# Antibody variants against a nuclear transport factor 2 family protein

The target is a nuclear transport factor 2 family protein from Nitrospirota: MSATNLQQRLEDLLSHIRQGKVIEAMNEFYDTDTVMQDNANPPTKGLAANIEREKQFMNGVKEWKGFHVTATGIGDNTTFYESAMDFIATNGQPVHMEQTSVAKWKNSKIVHERFYYDTGKRAS

The starting antibody Fv, with heavy (HC) and light (LC) chains each numbered sequentially: VH: QVQLVQSGAEVKKPGASVKVSCKGSGYFSIYANIHWVRQAPGQRLEWIGEIDPQYGETYYNQKFKGRVTLTVDISASTAYMELSSLRSEDTAVYYCARSPNFFFAHGGLDVWGQGTLVTVSS VL: DVVMTQSPLSLPVTPGEPASISCRSSQSLVLSNGKNGLNWYLQKPGQSPQLLIYGASNRASGVPDRFSGSGSGTDFTLKISRVEAEDVGVYYCMQDWSISLTFGQGTKVEIK

Co-folded model of the target and the binder:
């Protein structure tokens, strides 16, 4: 997959997310057997399972405030982006989340994506 | 609206175990941790532990580590606390409570169960 | 463990009177994101605790604006601008700065 094609796929994916079309984006840009992982936690295998996880997240959102991409990068069949997300949770709490995505692509679909973010480290 | 409904009161003898359930209604989200907190008669609230239902990770108050086991059945929207080797000082009301786990969120325990009285007597 | 110390432990009030409760921690509760891991709860007679304030100063959903929280680091205050009869009960501060959560002793607010 050329770097130009991969850049366009990333831009289209991020456009869907910015518009709140997250489930549509998952069906369009992710492989049926995609694997998604948060930090060093056990991965979730399969598009259907990951869509269900995303729906559970969305059920906890009362009001979407924004999605801002701060940086992108392209490697060998790999996309990177840093983003900030803001929303009001169903308990009324404002949430600000910053994360980096690293996604591996095959046949114009994401086959593996790992998100990196700070968990707000609590002292042990 | 999320509600947490706990199992009924229990009377146990020293050395026994108790398993208290906490069923969520509404959005029982994998993006919220379930905590267990107890209150002995006339005493302050005491945190027992928490479980992240998404990954099954548990964190225990060191005082109870080795005697407490927290689990979640996501398909049944139910969290469980099992406390073994019961003593008379374990007599308390046991609460389940929920906290957000939306990355960096420290929103306190925003939903509480009604409490479960566990009485340990010979 | 982080020790949480409340004062006063008993606070008799007249309806319409302001009330103020102090909470001190044995160490700073400032998190890596700059917020404070300090929360306030009310336990009304015969009821479960309910969240009033999170992050030291943010009112939880549905909590009347007569409740306010302030403070940072090790010293925190809960204020009730005009106490109402339904505000009676025991008030607890709690820290969630540490993995191991701890509560203050409680402050019993009652009508005198």
């Amino acid at each position: 997959m050329s770097a130009t094609n991969l850049q366009q796929r990333l831009e289209d994916l991020l456009s869907h997310i910015r518009q709140g079309k997250v489930i549509e984006a998952m069906n369009e840009f992710y492989d049926t057997d995609t694997v998604m992982q948060d930090n060093a936690n056990p991965p979730t295998k399969g598009l259907a399972a990951n869509i269900e996880r995303e729906k559970q997240f969305m059920n906890g959102v009362k009001e979407w405030k924004g999605f801002h991409v701060t940086a992108t990068g392209i490697g060998d069949n790999t996309t990177f982006y840093e983003s900030a997300m803001d929303f009001i949770a169903t308990n009324g709490q404002p949430v600000h989340m910053e994360q980096t995505s690293v996604a591996k692509w095959k046949n114009s679909k994401i086959v593996h994506e790992r998100f990196y973010y700070d968990t707000g480290k609590r002292a042990s | 609206q999320v509600q947490l409904v706990q199992s009924g009161a229990e009377v146990k003898k020293p050395g026994a175990s108790v398993k208290v359930s906490c069923k969520g209604s509404g959005y029982f989200s994998i993006y919220a941790n379930i905590h267990w907190v107890r209150q002995a008669p006339g005493q302050r609230l005491e945190w027992i532990g928490e479980i992240d239902p998404q990954y099954g990770e548990t964190y225990y108050n060191q005082k109870f580590k080795g005697r407490v086991t927290l689990t979640v059945d996501i398909s049944a929207s139910t969290a469980y606390m099992e406390l073994s080797s019961l003593r008379s000082e374990d007599t308390a009301v046991y609460y389940c409570a929920r906290s957000p786990n939306f990355f960096f969120a420290h929103g306190g325990l925003d939903v509480w169960g009604q409490g479960t009285l566990v009485t340990v007597s010979s | 463990d982080v020790v949480m110390t409340q004062s006063p432990l008993s606070l008799p009030v007249t309806p319409g009177e302001p009330a103020s409760i102090s909470c001190r921690s044995s160490q700073s509760l400032v998190l890596s994101n700059g917020k404070n891991g300090l929360n306030w709860y009310l336990q009304k007679p015969g009821q479960s605790p309910q969240l009033l304030i999170y992050g030291a100063s943010n009112r939880a959903s549905g909590v009347p604006d007569r409740f306010s929280g302030s403070g940072s680091g090790t010293d925190f205050t809960l204020k009730i601008s005009r106490v109402e009869a339904e505000d009676v009960g025991v008030y607890y501060c709690m820290q969630d700065w540490s993995i191991s959560l701890t509560f203050g002793q409680g402050t019993k607010v009652e009508i005198k």

All structures and binding effects here come from computation, and none has been measured.

## 1. What happens with HC F103L and LC S32D?

HC Phe103 rests against target Met97 and Tyr117, while LC Ser32 grazes target Asp118, Gly120 and Lys121. The mutant is predicted to bind worse than the start, which remains the template, meaning the best design so far. No reliable pose emerges. Leucine may fill the hydrophobic patch poorly, or aspartate may repel target Asp118.

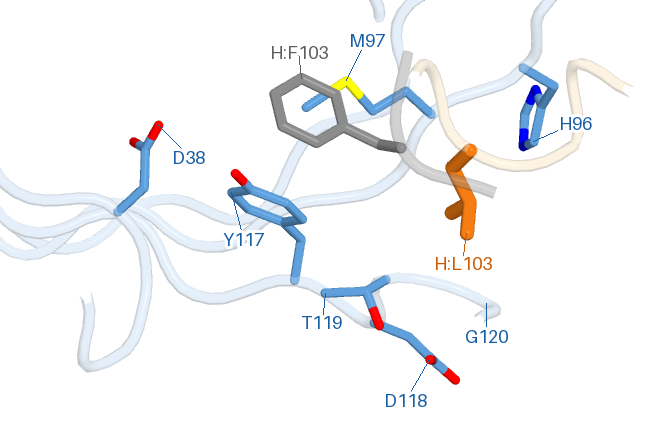
HC F103L, with the old side chain gray, the new one orange, and target residues, including Met97 and Tyr117, blue. These views use one predicted model apiece and draw its polar contacts as dashes; a bond that most other predictions lack is treated as absent in the text.

## 2. How do HC G107L and LC Y54F fare together?

HC Gly107 brushes target Gln93, and LC Tyr54, a framework residue, lies against it. Predicted binding is about the same, so the template stays. Both contacts persist, while HC Phe104 shifts from target Asp118 toward Val95. The tyrosine hydroxyl appears dispensable.

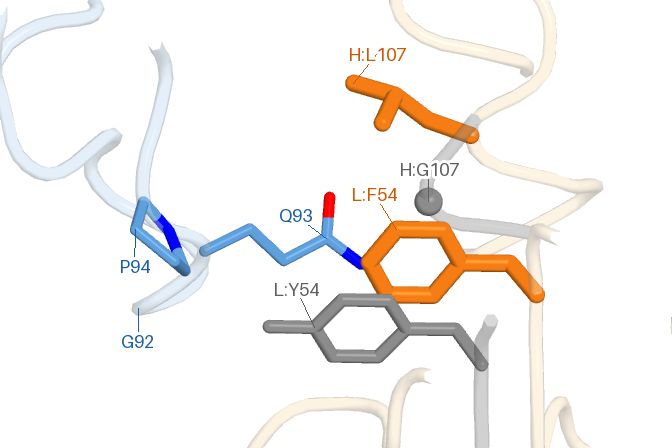
LC Y54F and HC G107L beside target Gly92, Gln93 and Pro94.

## 3. What does HC Y55V do?

In CDR-H2, HC Tyr55 sits against target Asn41 and Pro42 and hydrogen-bonds to target Arg53. The replacement is predicted to diminish binding and is dropped. The complex cannot be placed with confidence, but valine, being short and nonpolar, probably loses both the reach and the hydrogen bond.

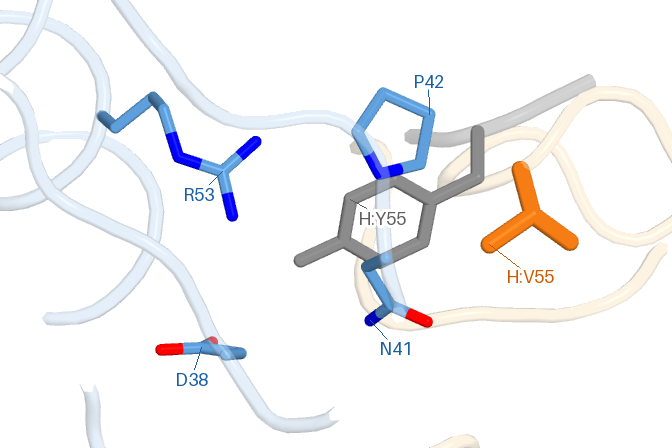
HC Y55V near target Asn41, Pro42 and Arg53.

## 4. What is the effect of LC Y54H?

This replacement alters the ring lying against target Gln93. The mutant is inferior by the score and is set aside, with no dependable pose to inspect. Since phenylalanine is tolerated here, histidine may be too small or polar.

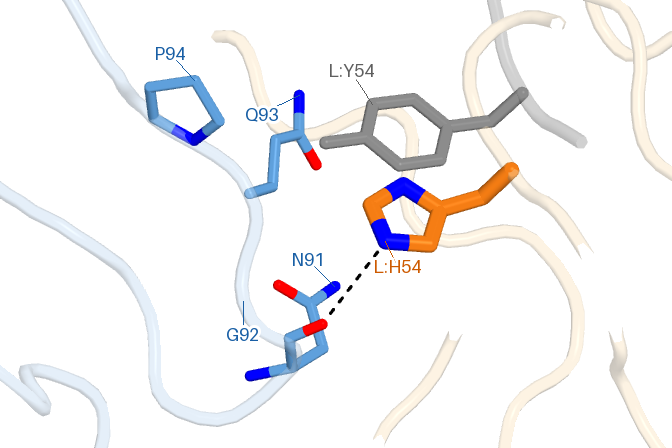
LC Y54H near target Asn91, Gln93 and Pro94.

## 5. What follows from LC S98D?

LC Ser98, in CDR-L3, hydrogen-bonds to the backbone of target Ala123. Aspartate is predicted to diminish binding, so serine stays. The new contacts are uncertain, but a carboxylate cannot donate a hydrogen bond as a hydroxyl can, and its charge may sit poorly near the target's C-terminus.

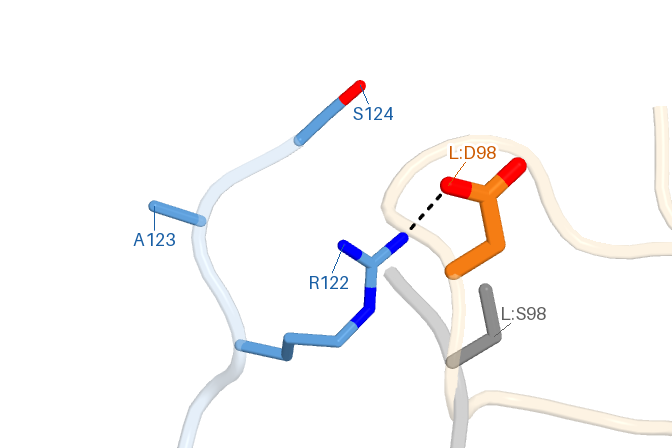
LC S98D alongside target Arg122, Ala123 and Ser124.

## 6. How does HC E50Q compare with the template?

HC Glu50, in CDR-H2, forms a salt bridge with target Arg122. The mutant is predicted to bind worse and is not kept. Its pose is unresolved, but glutamine is nearly the size of glutamate, so the lost charge is the likely cause.

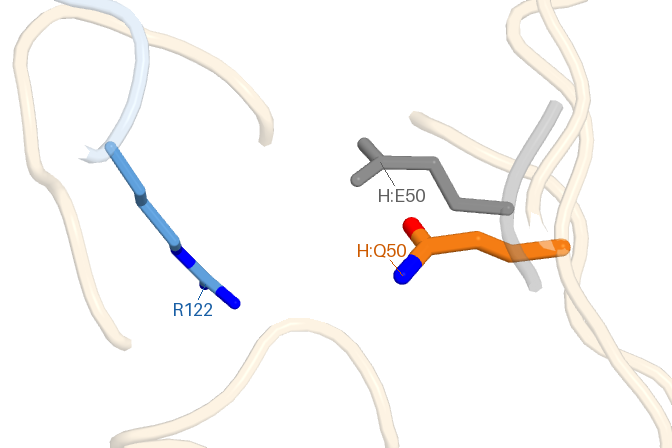
HC E50Q opposite target Arg122.

## 7. What comes of HC P100L?

HC Pro100, in CDR-H3, only skims target Asn91 and Gln93. Leucine is predicted to boost binding greatly, and this mutant becomes the template.

HC Leu100 settles against target Asn91. In CDR-H1, HC Tyr27 and Ser29 gain contact with target Gly60 and Gln56, respectively. Meanwhile HC Tyr31 loses its hydrogen bond to target Arg53, and HC Phe104 leaves target Met97 and Asp118. A longer side chain and release from proline's backbone constraint may let the loops seat better.

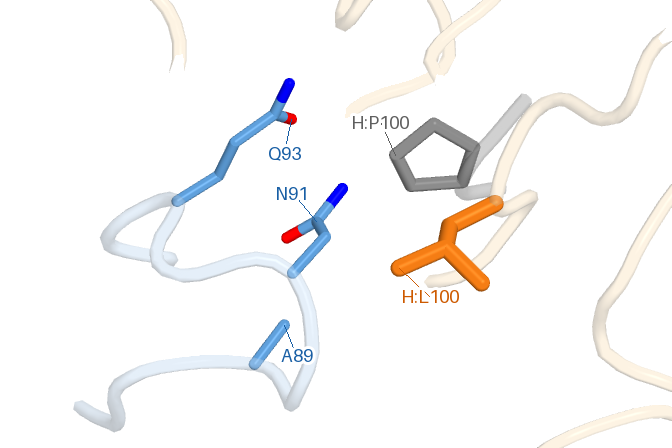
HC P100L beside target Ala89, Asn91 and Gln93.

## 8. What do HC S29R and HC H106Y do together?

HC Ser29 touches target Gln56, while HC His106 hydrogen-bonds to the backbone of target Gly120 and leans on Arg122. The pair is far inferior by the score and is discarded.

HC Arg29 gains a salt bridge to target Glu52, but HC Ile30 and Tyr31 lose contacts with target Gln56. HC Tyr106 still meets target Arg122 but lacks the histidine's hydrogen bond. Either replacement could be responsible, and the new salt bridge apparently cannot offset the disruption.

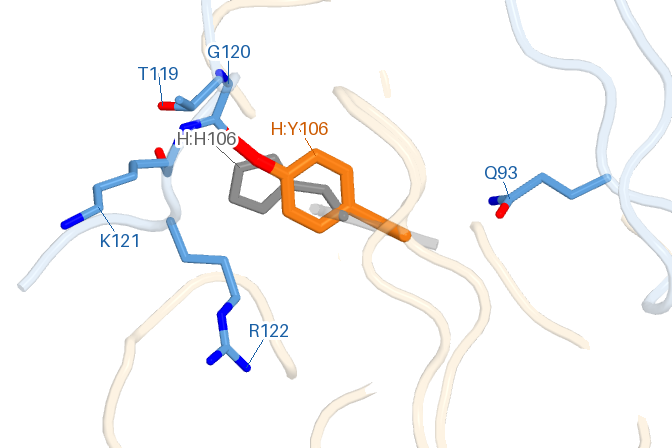
HC H106Y near target Gly120 and Arg122.

## 9. How about HC H106G with HC G107N?

HC His106 contacts target Gly120 and Arg122, and the backbone of HC Gly107 now hydrogen-bonds to target Gln93. The score is essentially level, and the template stands. HC Gly106 makes no lasting contact, but HC Ala105 moves against target Arg122, perhaps compensating. HC Asn107 keeps the backbone bond, which seems not to require glycine.

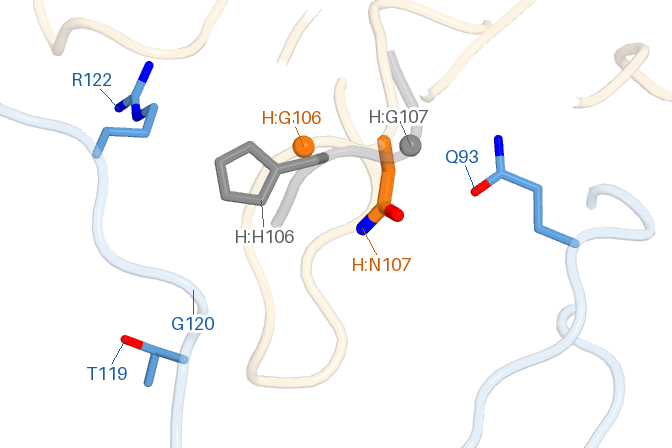
HC H106G and G107N with target Gln93, Gly120 and Arg122.

## 10. What happens with HC F104G?

In the template, HC Phe104 rests on target Val95. The mutant is predicted to bind better and is carried forward. HC Gly104 only grazes target Thr119, LC Ile99 gains packing against target Arg122, and HC Gln54 loses its hydrogen bond to target Arg53. These contacts do not clearly explain the gain; less bulk or more flexibility may ease the fit of CDR-H3.

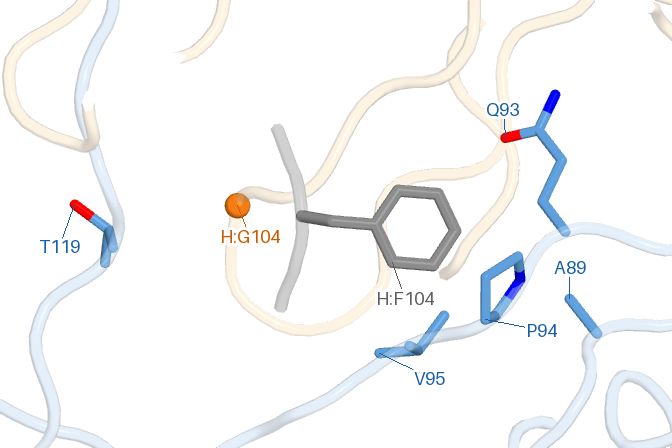
HC F104G near target Val95 and Thr119.

## 11. Where do LC Y54N and LC L101Y lead?

LC Tyr54 lies against target Gln93, and LC Leu101 just reaches target Arg122. Together the replacements are predicted to diminish binding, and neither is kept.

LC Asn54 still touches target Gln93. LC Tyr101 packs against target Arg122 and hydrogen-bonds to it, but LC Ile99 loses packing with target Arg122 and Ser124. The cost may come from losing the aromatic ring at LC position 54, displacing the isoleucine, or both.

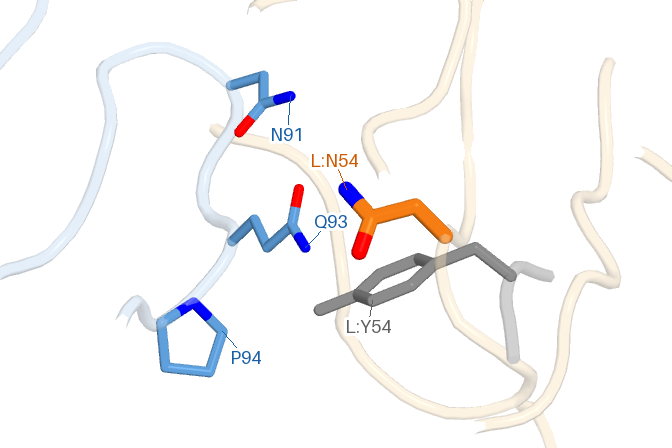
LC Y54N beside target Asn91, Gln93 and Pro94.

## 12. What if HC H106Y is paired with LC S98A?

HC His106 and LC Ser98 now make only glancing contact with target Arg122, and the serine also with target Ala123. This mutant is inferior by the score, leaving the template unchanged.

HC Tyr106 finds no stable partner, LC Ala98 stays in light contact, and LC Ile99 loses its packing against target Arg122. Both mutants carrying HC Tyr106 fare poorly, suggesting that it is too bulky, though neither isolates it.

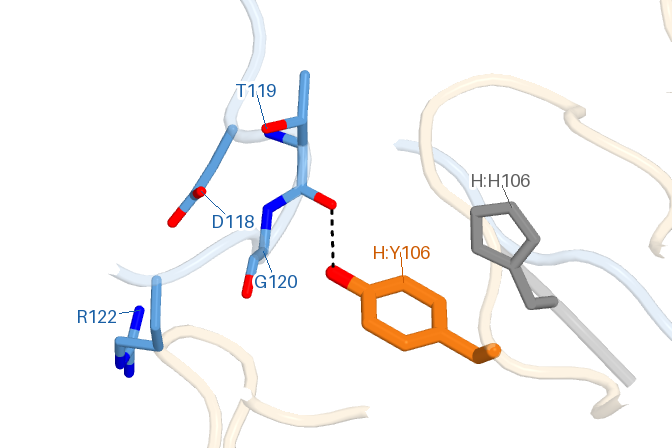
HC H106Y near target Asp118, Gly120 and Arg122.

## 13. What is the effect of HC G56D and HC A105T?

Neither HC Gly56, in CDR-H2, nor HC Ala105, in CDR-H3, consistently touches the target. The pair is predicted to boost binding, and both enter the template.

HC Asp56 remains out of contact, HC Thr105 brushes target Thr119, and HC Gln54 trades packing for a hydrogen bond with target Arg53. The benefit may be indirect, through loop shape or charge, and cannot be assigned to either replacement.

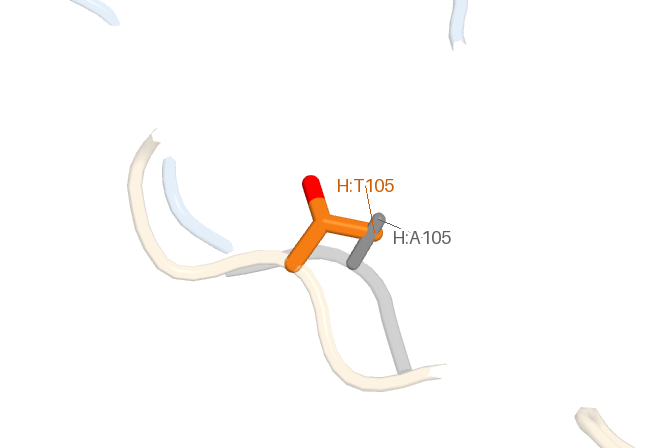
HC A105T, with no target residue near enough to be drawn.

## 14. How do HC S29Y and HC Y31H fare?

HC Ser29 and Tyr31 both meet target Gln56, and the tyrosine also touches target Phe57. The mutant is predicted to bind much worse and is dropped.

HC Tyr29 has no lasting contact, and HC His31 retains only target Phe57. HC Tyr27 and Ile30 also lose their hydrogen bonds to target Gln56. One or both replacements probably unseat CDR-H1 from this target helix.

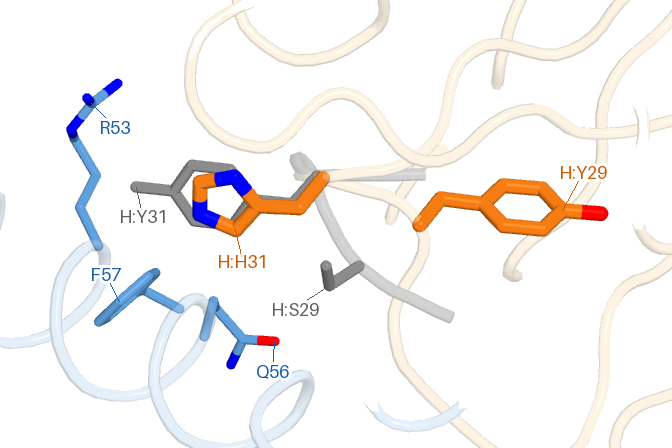
HC Y31H and S29Y facing target Arg53, Gln56 and Phe57.

## 15. What results from HC L100P with HC F103W?

HC Leu100 touches target Asn91, while HC Phe103 nestles among target Phe57, Met85, Phe87, Met97 and Tyr117. By the score this mutant is far inferior, so the template holds.

HC Pro100 again only skims target Asn91 and Gln93. HC Trp103 gains a hydrogen bond to target Asp38 but loses target Phe87. Given mutant 7, the restored proline probably explains much of the drop, leaving tryptophan's own effect unknown.

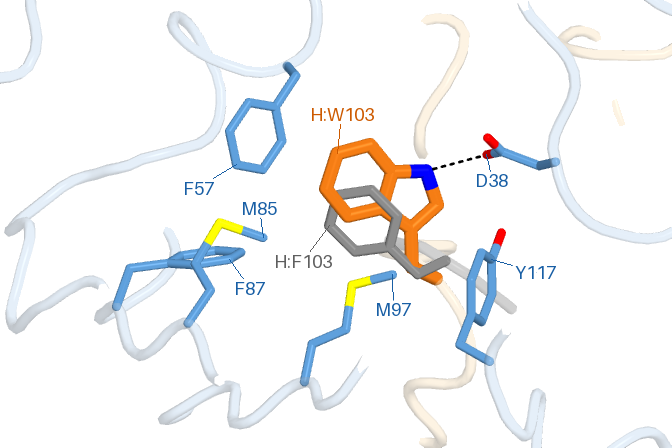
HC F103W among target Asp38, Phe57, Met85, Phe87, Met97 and Tyr117.

## 16. What does LC I99S do?

LC Ile99 lies along target Arg122, Ala123 and Ser124, sharing a backbone hydrogen bond with the alanine. Predicted binding hardly changes, and the template is retained. Serine gives up the packing but keeps that bond, suggesting that the main chain matters more than the side chain here.

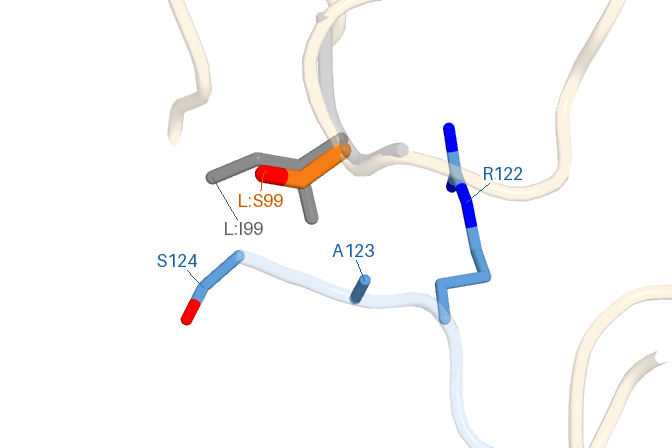
LC I99S alongside target Arg122, Ala123 and Ser124.

## Which design comes out ahead?

Mutant 13 is the best overall and is predicted to bind far better than the start, with a confidently modelled interface. It carries HC G56D, P100L, F104G and A105T.

Its sequence: VH: QVQLVQSGAEVKKPGASVKVSCKGSGYFSIYANIHWVRQAPGQRLEWIGEIDPQYDETYYNQKFKGRVTLTVDISASTAYMELSSLRSEDTAVYYCARSLNFFGTHGGLDVWGQGTLVTVSS VL: DVVMTQSPLSLPVTPGEPASISCRSSQSLVLSNGKNGLNWYLQKPGQSPQLLIYGASNRASGVPDRFSGSGSGTDFTLKISRVEAEDVGVYYCMQDWSISLTFGQGTKVEIK

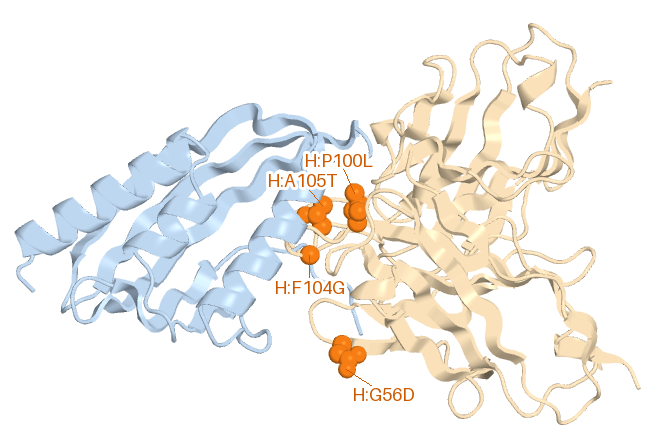
The whole final complex, with the target pale blue, the binder pale orange, and side chains that differ from the start as orange spheres.

## What does this target want from a binder?

The predictions favor an aromatic core, with HC Phe102 and Phe103 covering the hydrophobic surface around target Phe57, Phe87 and Met97. In the same loop they prefer leucine to proline at HC position 100, beside target Asn91, and glycine to phenylalanine at HC position 104. HC Asp56 and Thr105 are supported only as a pair.

Around that core, they favor a negative charge at HC position 50 for target Arg122, tyrosine at HC position 55 for target Asn41 and Pro42, and tyrosine or phenylalanine at LC position 54 for target Gln93. CDR-H1 fares best with HC Ser29 and Tyr31 against target Gln56. CDR-L3 holds target Ala123 through backbone hydrogen bonds and tolerates serine at LC position 99.

The predictions argue against HC Pro100, Gln50 and Val55, and against LC His54 and Asp98. Bulky residues at HC position 29 and tyrosine at HC position 106 also look unfavorable, although that evidence comes only from paired replacements.